The target was a flavodoxin-like fold domain-containing protein.

Target sequence: MHTSFKDKDGVRSKHLIILAHPDPESLSVAYKDEVVKLTQKAGSEAIVRDLYNIGFHPVLSGEDFAAFKEGKVPADIKLEQDYIRCADLITFIYPIWWAGMPAMMKGYIDRVFSRGFAYDIVGLGEIKKLLTGKRVVVLNNFGMTYDEYEQSGMLDALKRTSDTGIFEFCGMEVEAHHFFGRMDKASREECCGHVRMLGFLYEKFLPAR

Starting minibinder sequence: GLSPRERDKERRYQALDRKEDKVNAAAQFVSGKFGGMPDDEADRVIDKFRRARNPILARMDAVERE

Structure prediction before any mutation:
């Protein structure tokens, strides 16, 4: 079932935006800025977790494993889990580096989407999905053209590894996954065009202005 | 599992969802060309995609309400 993010008389929805890019002048940051603007215009609360800027530590460690074995959640992980718990819509913004998520974003997934929070294993090894009701949008950019990635099967592979393998595995509903190709050669004007298109892409999630 | 009526409803919803995906993909592809367009021309292109997508969204809503 597909549900609209729009809602519910008098209740402000919360939009969590998780960004992974080291350069504040990057296209990923420009996408984040526009998504925040669109969210606020629609009367929703926008919360940004800029992983590079907050210095998120992306390496799942032996110390993390030890804490989890004791039924504990490290404080930095718990903070991010609390943001996810409170969110109705979550937008992930990251470039495609080496056919996947940057290490910062993958490390966020590795540490934050822990057993007992995002999923559980119950009974005879059955997966219990713990993030049902969370809606996800993914915004990617990459240097290859959209057509090149589509023809090679790369777009399907990216969706299978992120949308199916992570988000849907945890019970989240991927509402949209938008790919912006040819970004290593894009002019400033082309980038502005892509940012402008975000308003159209987000209209189905946000109230009419 | 699902009754025959419920399976038909889901099939029709998924077909509409795929049509919407195609509109969004075409819009995304064209947006890379906005750098060479005057703003009013880019707005008209976006309006064309809006006119293509909105009926699909309305039909998806109607299917969901059945």
């Amino acid at each position: 079932m597909h549900t609209s993010f729009k809602d519910k008389d008098g209740v402000r929805s919360k939009h969590l935006i998780i960004l992974a890019h080291p350069d504040p002048e990057s296209l990923s940051v420009a996408y984040k800025d526009e998504v925040v603007k669109l969210t606020q215009k629609a009367g929703s609360e926008a919360i940004v977790r800029d992983l590079y800027n907050i210095g998120f530590h992306p390496v799942l460690s032996g110390e993390d494993f030890a804490a989890f074995k004791e039924g504990k959640v490290p404080a930095d992980i718990k903070l991010e889990q609390d943001y996810i718990r409170c969110a109705d819509l979550i937008t992930f913004i990251y470039p495609i580096w080496w056919a996947g998520m940057p290490a910062m974003m993958k490390g966020y997934i590795d540490r934050v989407f822990s057993r007992g929070f995002a999923y559980d294993i119950v009974g005879l090894g059955e997966i219990k999905k713990l993030l049902t009701g969370k809606r996800v949008v993914v915004l990617n950019n990459f240097g290859m053209t959209y057509d090149e990635y589509e023809q090679s099967g790369m777009l399907d592979a990216l969706k299978r590894t992120s949308d199916t393998g992570i988000f849907e595995f945890c019970g989240m509903e991927v509402e949209a996954h938008h790919f912006f190709g040819r970004m290593d050669k894009a002019s400033r004007e082309e980038c502005c065009g892509h940012v402008r298109m975000l308003g159209f892409l987000y209209e189905k999630f946000l109230p009419a202005r | 599992g699902l009754s025959p009526r419920e399976r038909d409803k889901e099939r029709r919803y998924q077909a509409l969802d795929r049509k919407e995906d195609k509109v969004n993909a075409a819009a995304q592809f064209v947006s890379g060309k906005f750098g060479g367009m005057p703003d009013d021309e880019a707005d008209r292109v976006i309006d064309k995609f809006r006119r293509a997508r909105n009926p699909i969204l309305a039909r998806m809503d109607a299917v969901e309400r059945e």

All structures and binding outcomes described here were computed, not measured.

The first step paired p.Asp39Tyr with p.Arg50Ile, and the predicted binding verdict was unfavorable. On the binder's second helix, Asp39 had formed a salt bridge with target Arg196, while Arg50 had bridged to target Glu203 and rested against Phe200. The variant could not be placed reliably. Losing both charges may have been the cost, and the start remained the running best.

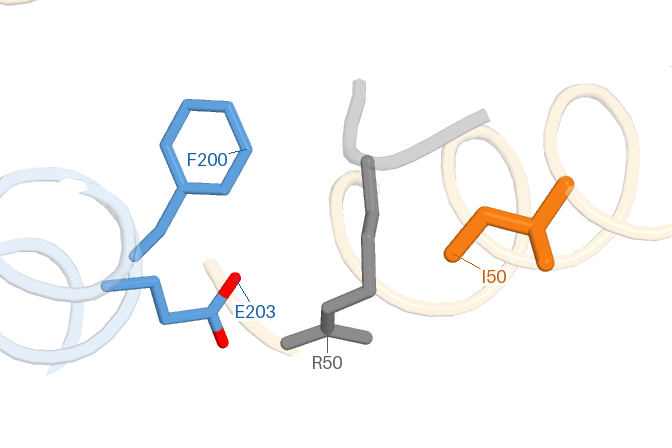
The p.Arg50Ile edit overlaid on the earlier pose, with the old side chain gray, the new one orange, and target Phe200 and Glu203 blue. The close-ups each come from a single predicted structure, whose polar contacts are dashed; the description keeps to bonds found in a majority of the models.

Modelled binding after p.Ser31Thr and p.Glu64Ser was reduced. Ser31, on the binder's first helix, had hydrogen-bonded to target His194 and nestled against Met197, whereas Glu64 had only grazed target His2. Threonine's extra methyl might have crowded a snug site, but no dependable pose emerged to show it.

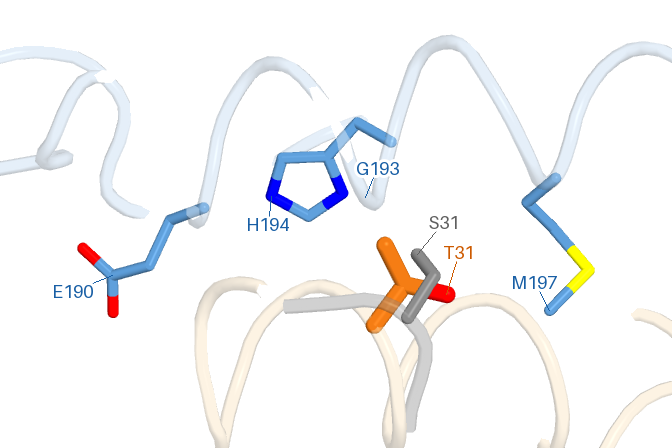
The p.Ser31Thr edit overlaid on the earlier pose, beside target His194 and Met197.

Relative to the running best, p.Ile46Phe with p.Arg50Tyr made the predicted interaction weaker. Binder Ile46 had lain against target Arg196 and Phe200, one helical turn from binder Arg50. The new placement was uncertain; added aromatic bulk or the loss of the charge facing target Glu203 could have been responsible.

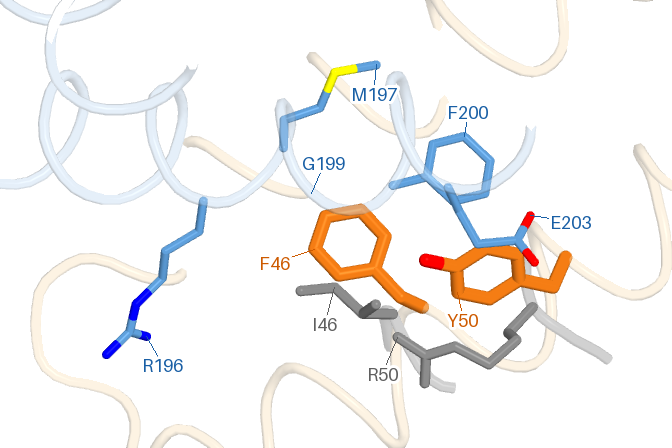
The p.Ile46Phe and p.Arg50Tyr edits near target Arg196, Phe200 and Glu203.

The variant carrying p.Arg53Trp and p.Glu64Thr was predicted to bind less strongly than the running best. Binder Arg53 had leaned on target Phe200, hydrogen-bonded to its backbone and paired with Glu203. Tryptophan cannot supply that charge, a likelier liability than changing the binder's peripheral Glu64, although the complex was too uncertain to tell.

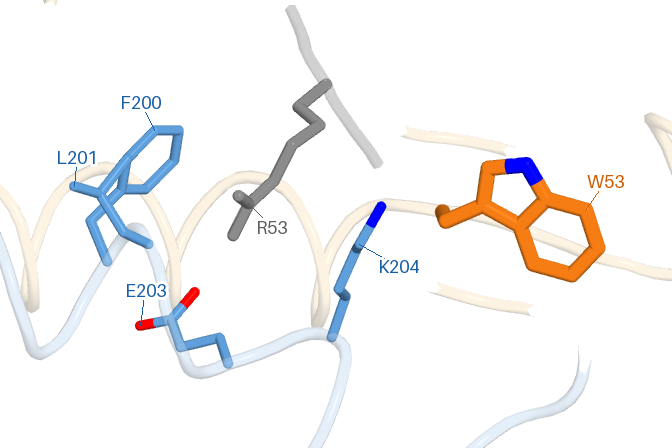
The p.Arg53Trp edit overlaid on the earlier pose, beside target Phe200 and Glu203.

With p.Phe29Lys applied, binding was expected to be enhanced. On the first helix, phenylalanine had merely brushed target Asp147; lysine lay along target Tyr146 and formed a salt bridge with Glu150. A flexible, positive side chain apparently suited this acidic patch, even though binder Gln28 stopped packing against target Phe179. The edit was carried forward.

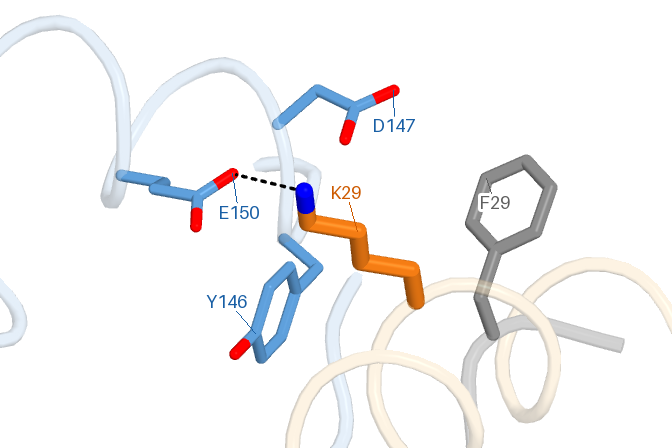
The p.Phe29Lys edit with target Tyr146, Asp147 and Glu150.

For p.Asp17Lys with p.Gln28Thr, the computed verdict was strongly favorable. Binder Asp17 had lacked a steady partner, but lysine reached target Glu175 and hydrogen-bonded to its backbone. Binder Thr28 kept glutamine's hydrogen bond to the target's Phe179 backbone, gave up one to His177, and packed against Phe180 and Leu201 instead of Tyr146 and His178. Binder Asn24 also gained contact with target His178. Better charge matching and nonpolar packing may both have contributed, and both edits were kept.

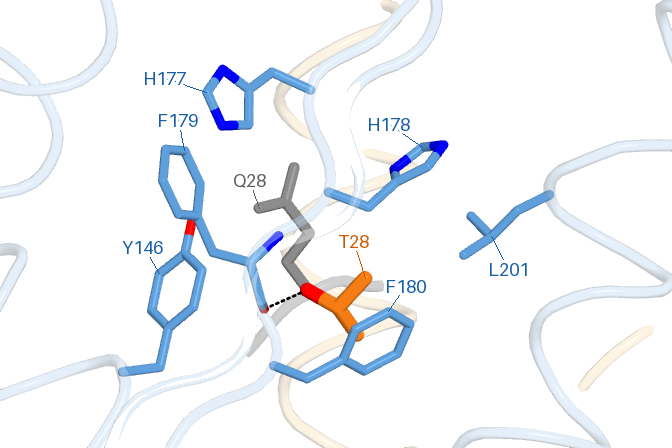
The p.Gln28Thr edit with target His178, Phe179, Phe180 and Leu201.

Predicted binding after p.Asn24Glu was essentially unchanged. This first-helix position still touched target His178 and Leu201 and added a salt bridge to Lys204. However, hydrogen bonds from binder Thr28 to target Phe179 and from binder Met37 to target Arg196 disappeared, perhaps cancelling the gain. The edit was not retained.

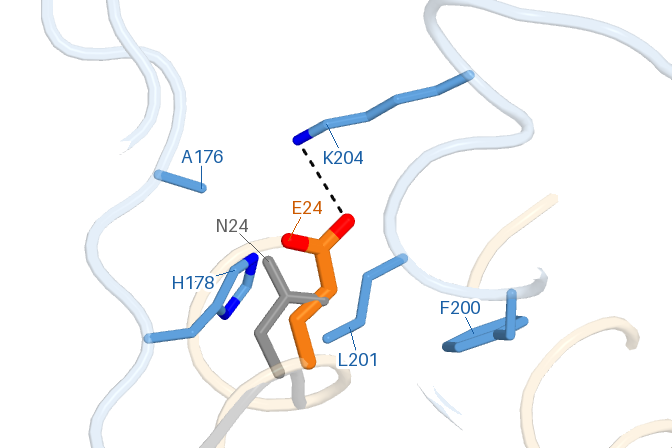
The p.Asn24Glu edit with target His178, Leu201 and Lys204.

Compared with the running best, p.Glu20Asp plus p.Arg53Thr made the modelled interaction much weaker. Binder Asp20 preserved the salt bridge to target Lys204. Binder Thr53 touched target Phe200 and hydrogen-bonded to Lys204, but lacked arginine's links to the Phe200 backbone and Glu203. Among other rearrangements, binder Thr28 lost its bond to target Phe179. Arginine's reach and charge plausibly mattered, though neither edit was tested alone.

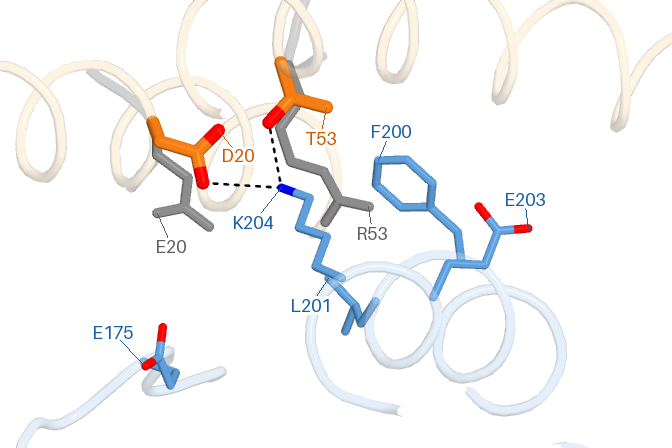
The p.Arg53Thr and p.Glu20Asp edits with target Phe200, Glu203 and Lys204.

The p.Thr28Gln and p.Phe34Leu variant was predicted to bind about as strongly as the running best. Binder Gln28 returned to target Tyr146 and His178 while holding the Phe179 backbone. Binder Leu34 kept target Gly193 and Met197 but released Arg196, which the binder's second helix engaged instead. This hinted that threonine was not essential at position 28, unless leucine had compensated. The running best stayed as it was.

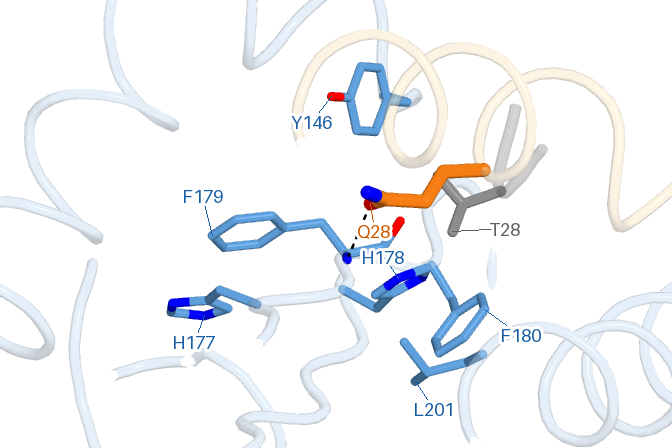
The p.Thr28Gln edit with target Tyr146, His178 and Phe179.

With p.Ala27Trp and p.Met37Asp applied, expected binding was sharply reduced. Binder Ala27 had fitted against target Met197 and Phe200, and Met37, in the binder's loop, had bonded through its backbone to target Arg196. No trustworthy arrangement emerged, but tryptophan may simply have been too large for alanine's space.

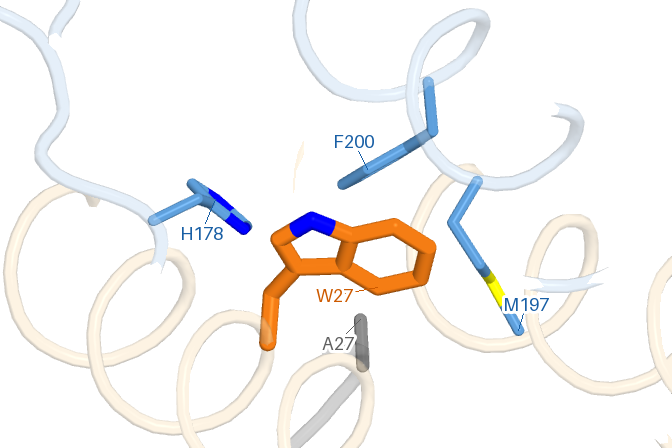
The p.Ala27Trp edit with target His178, Met197 and Phe200.

For p.Met37His with p.Leu57Gln, the predicted verdict was strongly unfavorable. Leu57, on the binder's second helix, had rested against target Lys204, whose hydrocarbon stem can suit a nonpolar neighbor. A polar replacement or a disturbed loop near target Arg196 might have hurt; without a reliable pose, the cause stayed open.

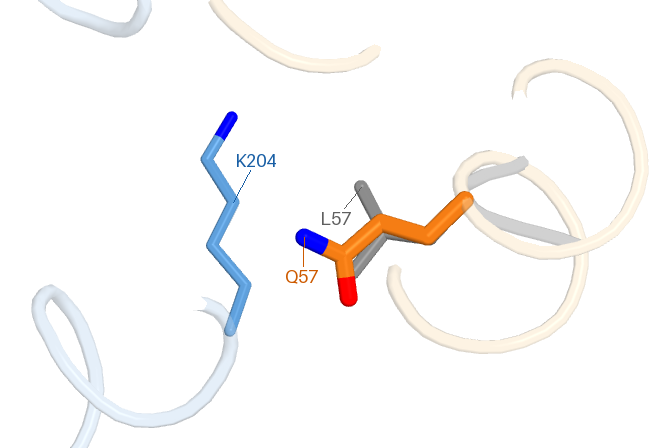
The p.Leu57Gln edit overlaid on the earlier pose, beside target Lys204.

Computed binding after p.Lys17Tyr and p.Ser31Arg fell steeply. Binder Lys17 had held the backbone of target Glu175, and binder Ser31 had sat close against target His194 and Met197. The variant's position was unresolved. Arginine may have overfilled serine's site, while tyrosine removed a positive charge near an acidic residue.

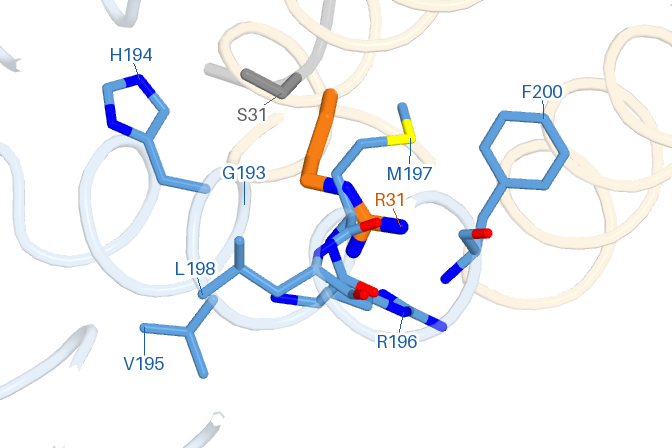
The p.Ser31Arg edit overlaid on the earlier pose, beside target His194 and Met197.

Relative to the running best, p.Glu20Tyr with p.Ser31Leu made the predicted interaction far weaker. Binder Tyr20 traded the salt bridge with target Lys204 for glancing contacts, and binder Leu31 kept target Met197 but lost His194. The binder shifted, losing Lys17's backbone partner and Asn24's packing. Lost charge pairing, excess bulk at position 31, or both could have displaced it.

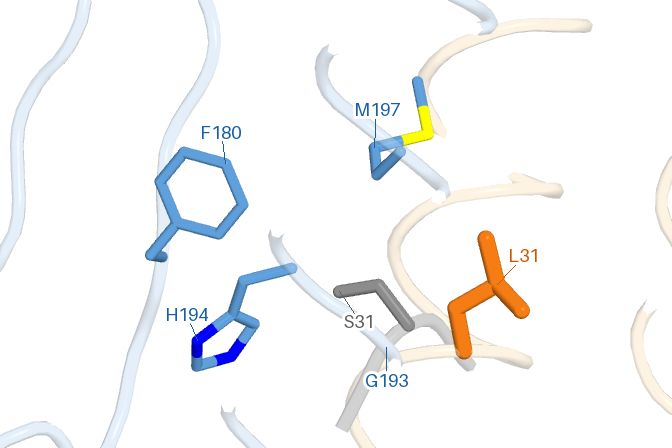
The p.Ser31Leu edit with target Phe180, His194 and Met197.

The p.Ile46Val variant was modelled as binding about as strongly as the running best. Valine, one carbon smaller, met target Phe200 just as isoleucine had, suggesting that the extra carbon added little. The binder kept Ile46.

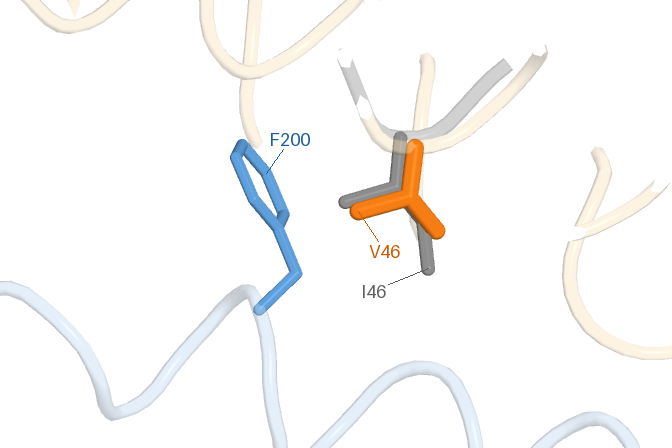
The p.Ile46Val edit with target Phe200.

With p.Phe34Leu and p.Phe49Leu applied, predicted binding was enhanced. Binder Leu34 stayed against target Arg196 and Met197, giving up Gly193 and a hydrogen bond to Arg196. Binder Leu49 touched target Met197 as well as its earlier partner, Phe200. Target Arg196 exchanged the backbone of binder Met37 for that of Asp39 and gained a salt bridge with binder Asp43. The smaller side chains perhaps let the helices settle more closely. Position 49 was never changed alone, so credit belonged to the pair, which was carried forward.

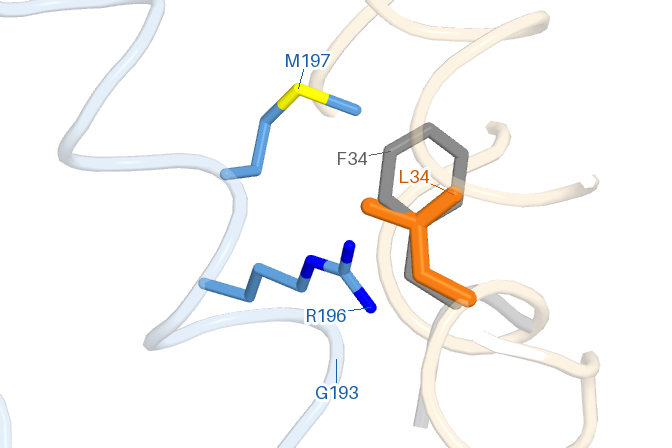
The p.Phe34Leu edit with target Gly193, Arg196 and Met197.

For p.Lys29Arg, the computed verdict was neutral. In the running best, binder Lys29 now paired with target Asp147 while lying along Tyr146, and arginine did the same. Either long, positive side chain seemed adequate, and lysine stayed.

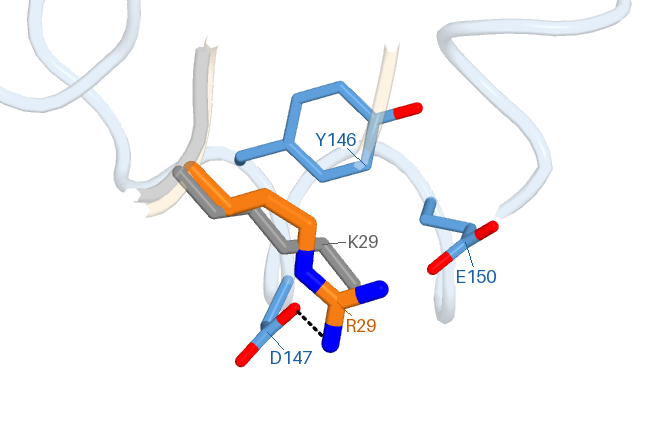
The p.Lys29Arg edit with target Tyr146, Asp147 and Glu150.

Modelled binding after p.Lys17Tyr and p.Leu49Trp was reduced. Binder Tyr17 still touched target Glu175 but lacked lysine's hydrogen bonds to the Val174 and Glu175 backbone. Binder Trp49 retained target Met197 and Phe200, yet binder Ala27 lost both, as though the large ring had propped the first helix away. New contacts elsewhere, including a salt bridge from binder Asp21 to target Lys159, apparently did not compensate.

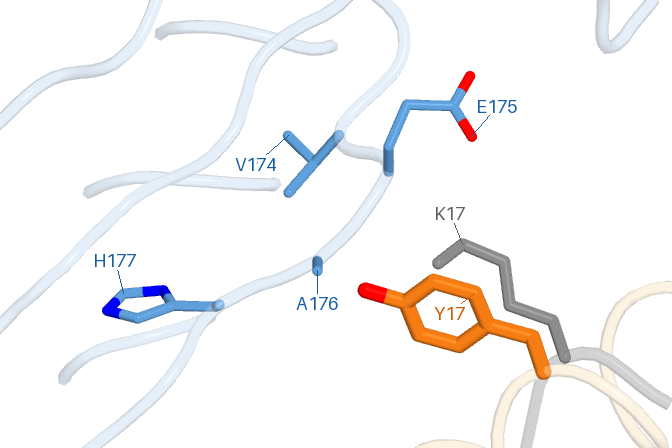
The p.Lys17Tyr edit with target Val174 and Glu175.

Against the running best, p.Lys29Arg with p.Ser31Ala made the predicted interaction neither clearly stronger nor weaker. Arginine again reproduced lysine's contacts. Binder Ala31 lost the hydrogen bond to target His194 but still packed against it and Met197, and added Phe180. Small size therefore seemed more important here than the hydroxyl. Neither edit was adopted.

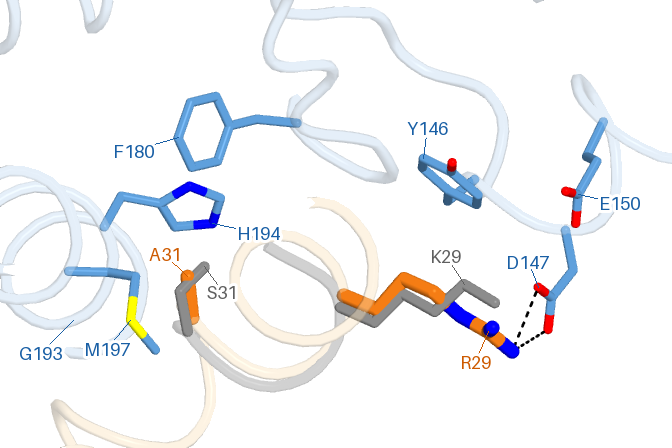
The p.Ser31Ala and p.Lys29Arg edits with target Tyr146, Asp147, Phe180, His194 and Met197.

The best design overall carried p.Asp17Lys, p.Gln28Thr, p.Phe29Lys, p.Phe34Leu and p.Phe49Leu. It ranked far above the start in predicted binding, with a confidently modelled interface.

Final sequence: GLSPRERDKERRYQALKRKEDKVNAAATKVSGKLGGMPDDEADRVIDKLRRARNPILARMDAVERE

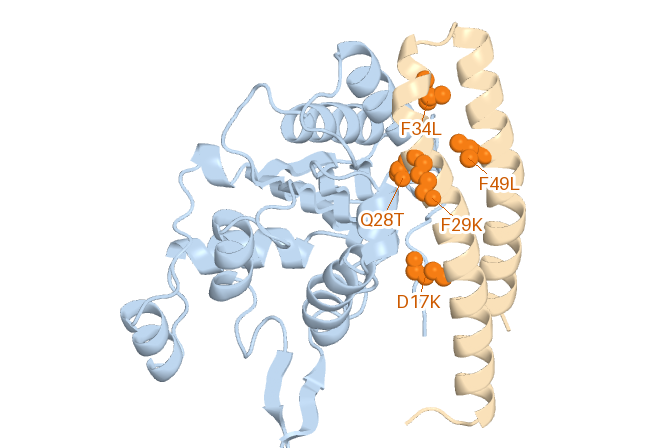
The final complex, with the target pale blue, the binder pale orange and side chains differing from the start as orange spheres.

The predictions favored a binder that covered target Met197 and Phe200 with modest nonpolar side chains: alanine at 27, leucines at 34 and 49, and isoleucine or valine at 46. Binder position 31 suited serine or alanine, and position 28 a threonine or glutamine able to bond to the target's Phe179 backbone.

Around that center, they favored complementary charges: binder Lys17 by target Glu175, lysine or arginine at 29 by target Asp147 and Glu150, binder Glu20 by target Lys204, binder Asp39 and Asp43 by target Arg196, and binder Arg50 and Arg53 by target Glu203 and Phe200. They disfavored variants that removed such charges, enlarged binder positions 27 or 31, put bulky rings at 46 or 49, or replaced Met37 or Leu57. Because those losses all came from paired edits, each warning about a single position remained an inference.